The starting design was a nanobody modelled against the serine/threonine-protein kinase toxin HipA, lying along a stretch of target loop and the short strand that follows it. No binding was tested in the laboratory: the structures and all effects on affinity were computed.

Target sequence: MKTAYVYMHDYFAGILTETDDGYVFSYDPDYLKSENAEPVSLTLPLLDKTYKSKVLFPFFDGLIPEGWLLDIVKKNWRYEYDIRDRMSLLMVCCKDCIGAVSIQADKKEADEVYK

Starting nanobody: QVQLQESGGGLVAAGGSLRLSCAASGNISNIYATGWYRQAPGKERELVASIYSDGSTYYADSVKGRFTISRDNAKNTVYLAMASLKPEDTAVYYCAAYKADSSGNEIDIDDLDVYWGQGTQVTVSS

Backbone model:
Amino acid sequence: MKTAYVYMHDYFAGILTETDDGYVFSYDPDYLKSENAEPVSLTLPLLDKTYKSKVLFPFFDGLIPEGWLLDIVKKNWRYEYDIRDRMSLLMVCCKDCIGAVSIQADKKEADEVYK
Amino acid sequence: QVQLQESGGGLVAAGGSLRLSCAASGNISNIYATGWYRQAPGKERELVASIYSDGSTYYADSVKGRFTISRDNAKNTVYLAMASLKPEDTAVYYCAAYKADSSGNEIDIDDLDVYWGQGTQVTVSS
Repeated sequence: MKTAYVYMHDYFAGILTETDDGYVFSYDPDYLKSENAEPVSLTLPLLDKTYKSKVLFPFFDGLIPEGWLLDIVKKNWRYEYDIRDRMSLLMVCCKDCIGAVSIQADKKEADEVYK
Repeated sequence: QVQLQESGGGLVAAGGSLRLSCAASGNISNIYATGWYRQAPGKERELVASIYSDGSTYYADSVKGRFTISRDNAKNTVYLAMASLKPEDTAVYYCAAYKADSSGNEIDIDDLDVYWGQGTQVTVSS
């Protein structure tokens, strides 16, 4: 079971979890109360609900680099990867992803940066 | 399977008000969110406001304090009350409904459907 901490504009927004049955995403309750909260995706609105999917949610899957960009990441990180392990690729590749979203594997380290 | 009909657009002077309506019909069960989007010429469609199944709301920064989204469940209609309108608010406004299977506190997006209305023009003159 893998857990990724999702940040929007350097604010902790929610948790993405890979389980045996697929993927689960939930917004942090404090984020939902925030005056400036933005949904991470148009298909994942700001609800105090648990979103589930059998495949990695399209928004998050779309953050993973493809082709030669992924080869550059592989070389730079000396990472041996399984292209089918989308969650691990997301957590390795997307610390500073496109747009306002970043993906962190360690909440304690991320909280120290974003406090 | 879900039809959305927007109405209430038109021409209005800056500082004026309009109320948009989005009437939903068809198989409207399991709609967990309804939103108003707008698209100005040459721009991407942007979320303006949304209302969720628990009654909570979201507003884009550009419209906070001027626009109010609300829902009348008896009429299956979502409204966008727009006040203090500016020329920058000129756009085609679209209603969108998000439908997915839900159970308890979970929303299963494997079969997520998003339904769009045809849009209603709002023009704010200087």

Residues are numbered sequentially along each chain, not by an antibody scheme. The nanobody's CDR3 paired with target Thr50 and Lys52 through backbone hydrogen bonds. CDR1 and CDR2 covered target Pro45 to Leu47, while framework residues Tyr37 and Leu47 rested on target Leu42. Each mutant was built on, and compared with, the best design so far, called the reference.

Proline in place of CDR2 Tyr58 was predicted to diminish binding. The tyrosine had lain against target Glu38 and Pro39, and the mutant could not be placed with confidence. Proline offers less reach and restricts the backbone, either of which may have mattered.

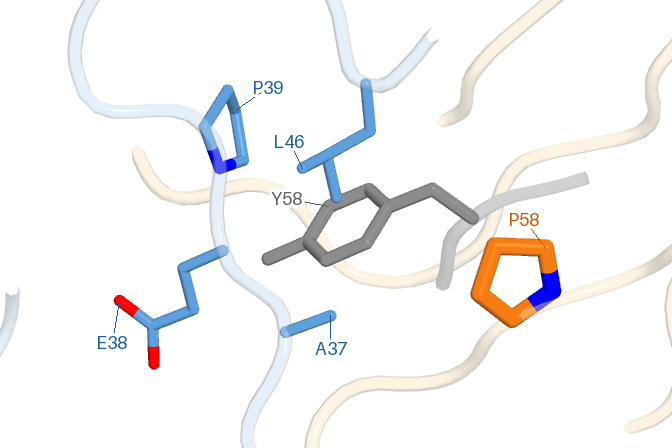
Proline in place of Tyr58 near target Glu38 and Pro39, with the old side chain gray, the new one orange and target residues blue. These views use one predicted model apiece and draw its polar contacts as dashes; the text follows the consensus of the predictions, so the two can differ.

With phenylalanine in place of CDR3 Ile107, the nanobody was less likely to bind, by the model. The isoleucine had packed against target Lys49 and Tyr51 while its backbone bonded to Thr50 and Lys52. No reliable pose emerged; a rigid ring may fit poorly beside these paired backbones.

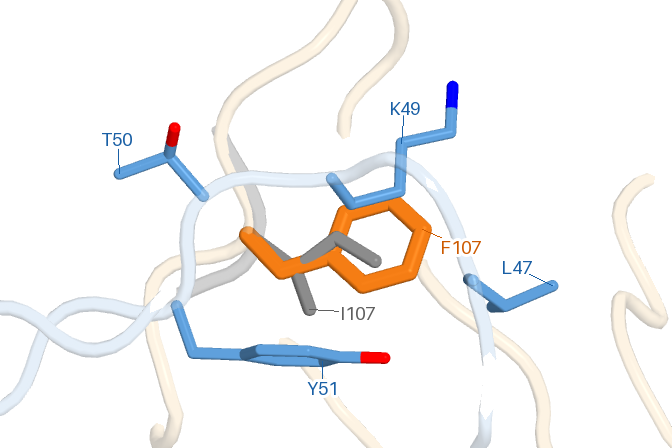
Phenylalanine in place of Ile107, near target Lys49, Thr50 and Tyr51.

Phenylalanine in place of CDR3 Leu112 was expected to reduce affinity. Leucine had touched target Thr43. The mutant's position was uncertain, but the ring was perhaps too broad for that small contact.

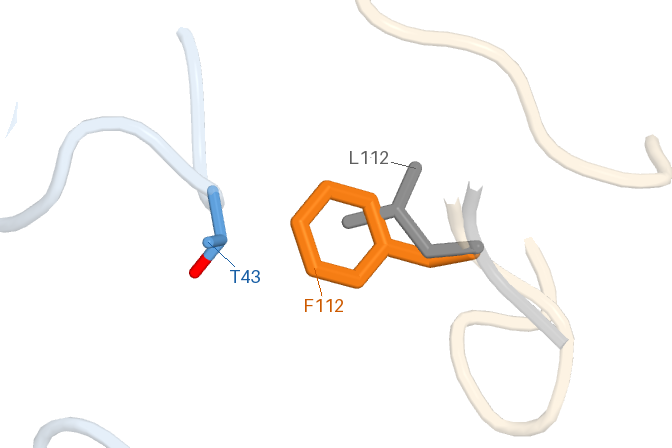
Phenylalanine in place of Leu112, beside target Thr43.

Leucine in place of CDR2 Ser53, with aspartate in place of CDR3 Tyr98, was predicted to diminish binding. The serine had only grazed target Leu47, whereas the tyrosine had covered Leu42 and Thr43. Putting a charge against leucine could be costly, but without a dependable pose or separate mutants, neither change could be blamed.

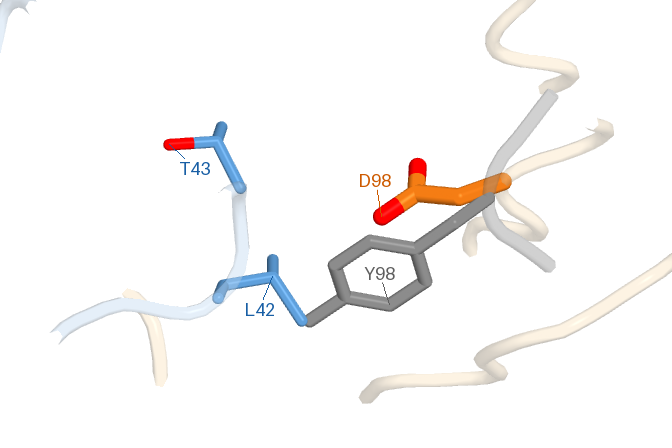
Aspartate in place of Tyr98, near target Leu42 and Thr43.

Methionine in place of Leu112 left predicted affinity about the same, and the reference kept its leucine. Methionine made the same contact with target Thr43. Since phenylalanine had fared worse, the position seemed to suit a nonaromatic, hydrophobic chain.

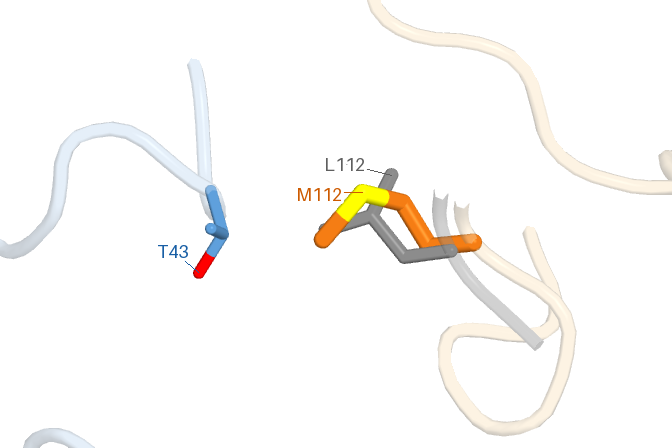
Methionine in place of Leu112, beside target Thr43.

A mutant with phenylalanine in place of CDR2 Tyr52 and arginine in place of Tyr98 was less likely to bind, by the model. Tyr52 had spread over target Pro45, Leu46 and Leu47. One change removed its hydroxyl, and the other brought a charge to the position facing target Leu42. The pose was too doubtful to distinguish their effects.

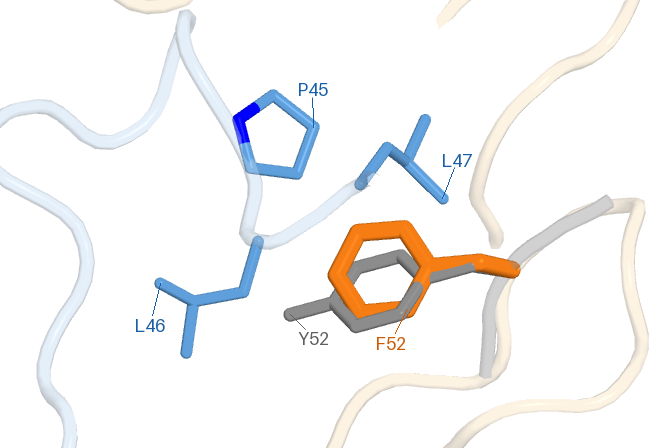
Phenylalanine in place of Tyr52, laid onto the earlier design's pose near target Pro45, Leu46 and Leu47.

Glutamate in place of CDR3 Asp108 was expected to reduce affinity. The aspartate had leaned on target Lys52, and no trustworthy arrangement was found for the mutant. The change kept the charge and added only one methylene, so the contacts offered no clear explanation.

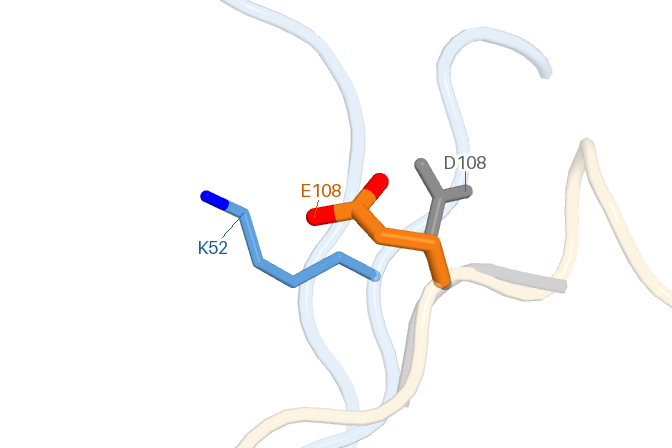
Glutamate in place of Asp108, beside target Lys52.

For phenylalanine in place of the nanobody's Ser53, the prediction was diminished binding, with no well-defined pose. Serine's faint contact with target Leu47 evidently did not mean that a large hydrophobic group was welcome; the ring may have crowded the loop.

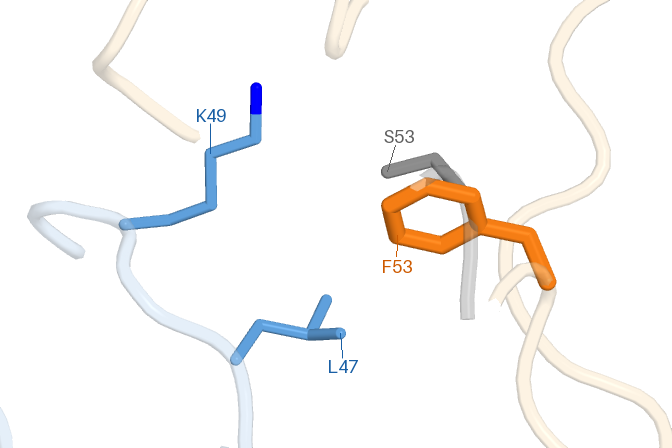
Phenylalanine in place of Ser53, near target Leu47 and Lys49.

Asparagine in place of Tyr52 was predicted to boost binding greatly. Where the ring had packed across target Pro45 to Leu47, the smaller amide kept contact with Leu47 and made a hydrogen bond to the backbone of Leu46. Even a loop of hydrophobic residues exposes polar backbone groups, and satisfying one probably explained the gain. This mutant became the reference.

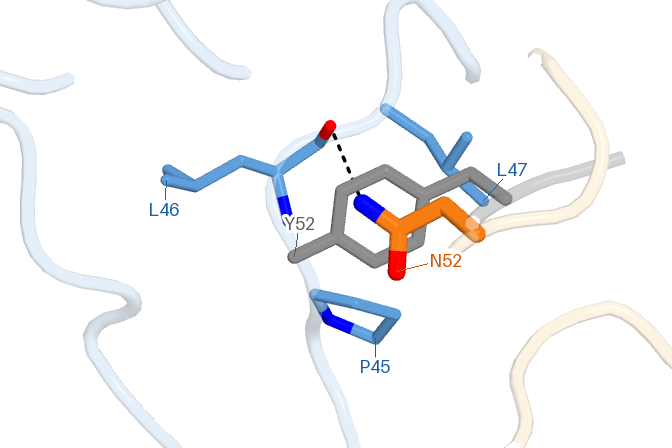
Asparagine in place of Tyr52, near target Pro45, Leu46 and Leu47.

Lysine in place of Tyr58, together with glutamine in place of Ile107, was expected to reduce affinity sharply. Both changes put polar ends where packing had been, against target Glu38 and Pro39 in one case and Lys49 and Tyr51 in the other. Any attraction between the new lysine and Glu38 remained speculation, since the complex was not confidently modelled.

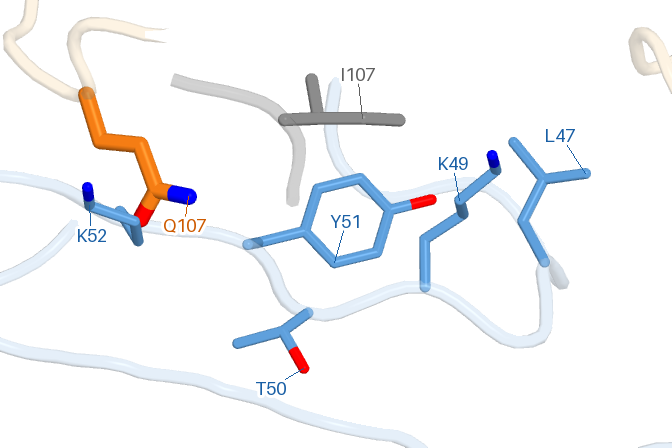
Glutamine in place of Ile107, laid onto the earlier design's pose near target Lys49, Thr50 and Tyr51.

Leucine in place of Glu106 and valine in place of Asp110, both in CDR3, made the nanobody far less likely to bind, by the model. Glu106 had formed a salt bridge with target Lys52, and Asp110 had hydrogen-bonded to target Ser53 and the backbone of Lys54. No convincing pose remained. Hydrocarbon side chains cannot make those bonds, though the cost of each loss was unknown.

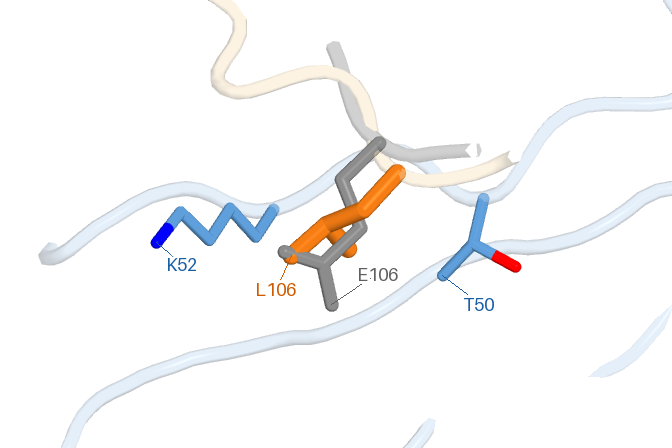
Leucine in place of Glu106, near target Thr50 and Lys52.

Serine in place of Asn105 with proline in place of Ile109, again in CDR3, was predicted to diminish binding severely. Asn105 had touched target Lys49 and paired with the backbone of Thr50. Ile109 had packed against target Leu44, Tyr51 and Phe57 and paired with the backbone of Lys52. Proline lacks an amide hydrogen and could disrupt such pairing, but the pose was unresolved and serine may have contributed.

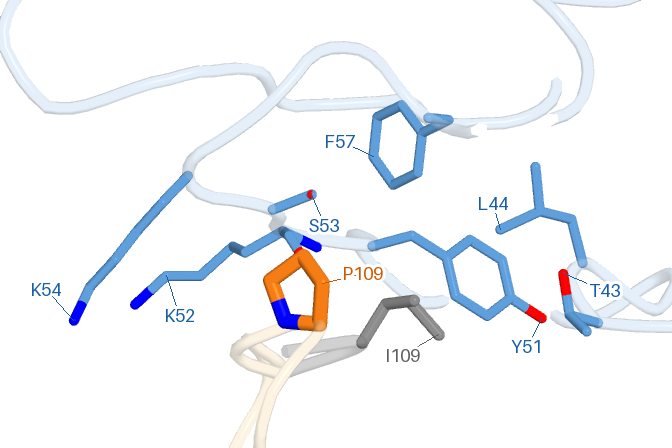
Proline in place of Ile109, laid onto the earlier design's pose near target Leu44, Tyr51, Lys52 and Phe57.

Leucine in place of Tyr58, combined with tyrosine in place of Asp108, was expected to enhance affinity. Leucine kept the contact with target Pro39 but not with Glu38. Tyrosine packed against target Lys52, which the aspartate only brushed in the reference, while the nanobody's Ala33 lost contact with target Pro45. Leucine suits a nonpolar proline ring, and an aromatic face can lie along a lysine chain, so either change could have helped. Both entered the new reference.

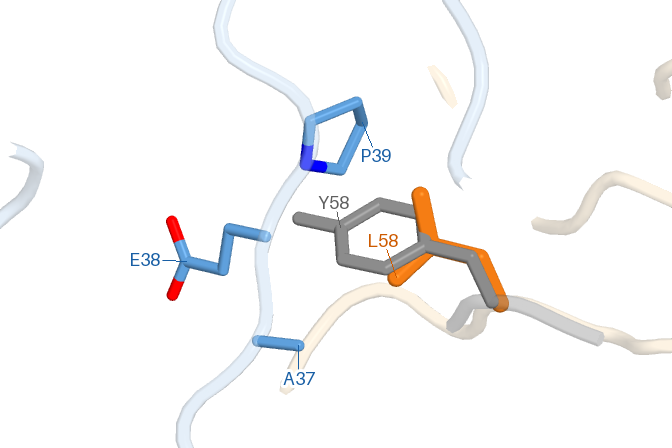
Leucine in place of Tyr58, near target Ala37, Glu38 and Pro39.

With aspartate in place of the nanobody's Ser53 and valine in place of Ile107, a large reduction in affinity was expected. Aspartate gained a salt bridge to target Lys49, and valine kept isoleucine's packing partners and backbone bonds. However, Asn52 lost its hydrogen bond to target Leu46, and Tyr98 no longer touched target Thr43. Those losses may have outweighed the new salt bridge, though which change caused them was unclear.

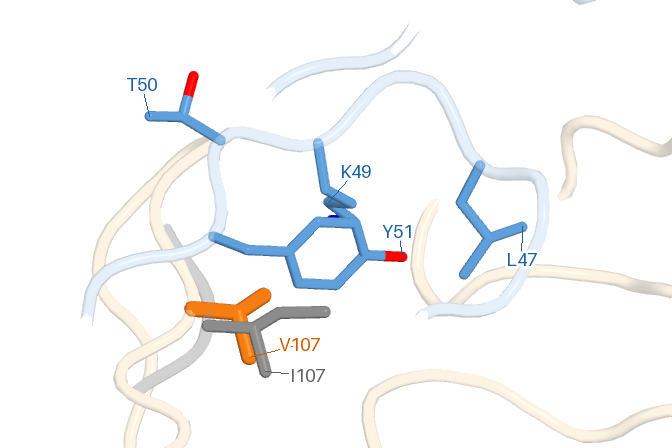
Valine in place of Ile107, near target Lys49, Thr50 and Tyr51.

Threonine in place of Leu58 and arginine in place of Glu106 gave a mutant much less likely to bind, by the model. Its placement was unreliable. Threonine offered target Pro39 less nonpolar surface, and arginine set a positive charge where glutamate had paired with target Lys52; both were plausible costs.

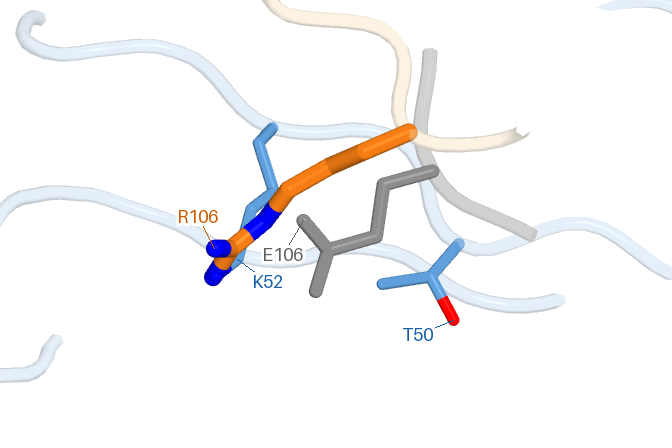
Arginine in place of Glu106, laid onto the earlier design's pose near target Thr50 and Lys52.

Serine in place of Tyr98, alongside methionine in place of Ile107, was predicted to diminish binding substantially. Serine could hardly cover target Leu42 and Thr43 as the ring had, and methionine lacked the branched shape that had met target Lys49 and Tyr51. With no credible pose, these remained possible causes only.

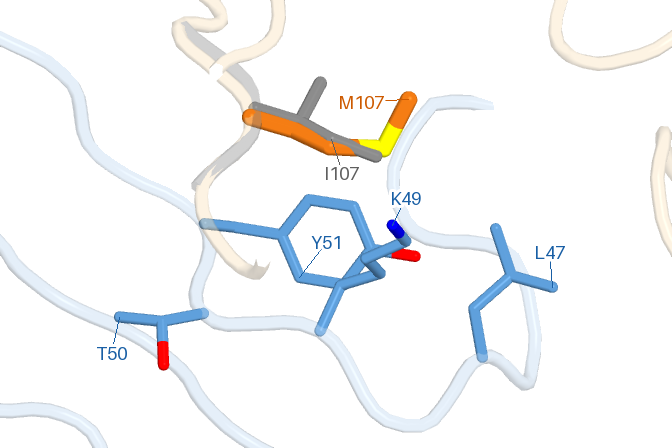
Methionine in place of Ile107, near target Lys49, Thr50 and Tyr51.

Phenylalanine in place of Tyr98 and arginine in place of Ile109 were together expected to reduce affinity greatly. The model could not settle where this mutant sat. Phenylalanine preserved a ring for target Leu42, so the likelier difficulty was a charge facing target Leu44, Tyr51 and Phe57, although the lost hydroxyl was never tested alone.

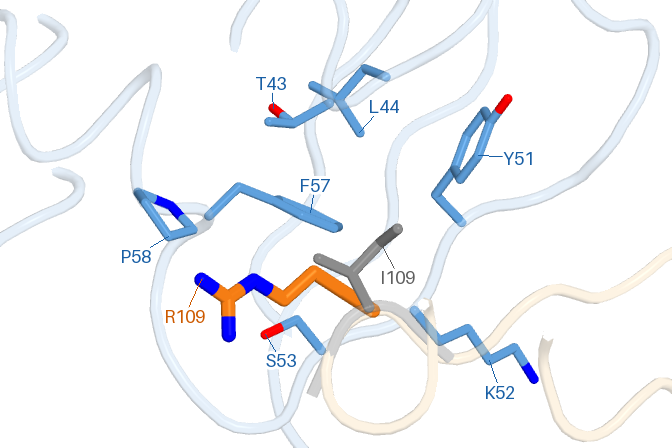
Arginine in place of Ile109, near target Leu44, Tyr51 and Phe57.

The best design overall carried Asn52, Leu58 and Tyr108. It was predicted to bind far better than the start, with moderate confidence in its modelled interface.

Final nanobody: QVQLQESGGGLVAAGGSLRLSCAASGNISNIYATGWYRQAPGKERELVASINSDGSTLYADSVKGRFTISRDNAKNTVYLAMASLKPEDTAVYYCAAYKADSSGNEIYIDDLDVYWGQGTQVTVSS

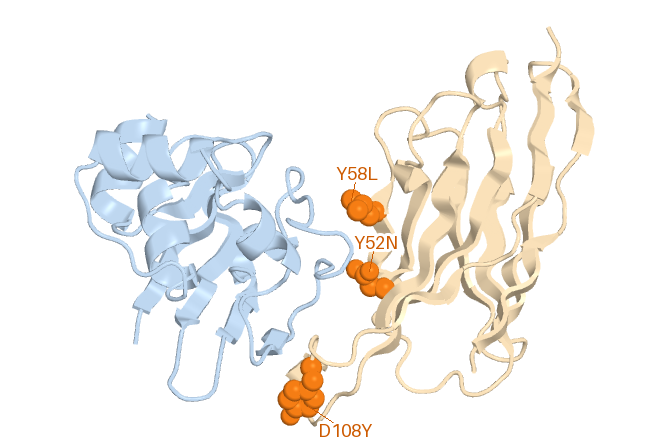
The final complex, with the target pale blue, the nanobody pale orange and the side chains that differ from the start as orange spheres.

Against this target, the predictions favored a CDR3 paired with the backbone of target Thr50 and Lys52, with isoleucines at nanobody positions 107 and 109 against target Tyr51. They favored keeping acidic residues at 106, for target Lys52, and at 110, for target Ser53 and Lys54. Tyr98 covered target Leu42 and Thr43, and leucine or methionine served at 112. Support for 98, 106, 109 and 110 came only from paired changes.

The clearest predicted gain came from a small amide at nanobody position 52, bonded to the backbone of target Leu46. Leucine at 58 and tyrosine at 108 were favored as a pair. The predictions argued against proline at 58, glutamate at 108 and phenylalanine at 53, 107 or 112, and less directly against charges at 98 or 109 and proline within the paired stretch of CDR3.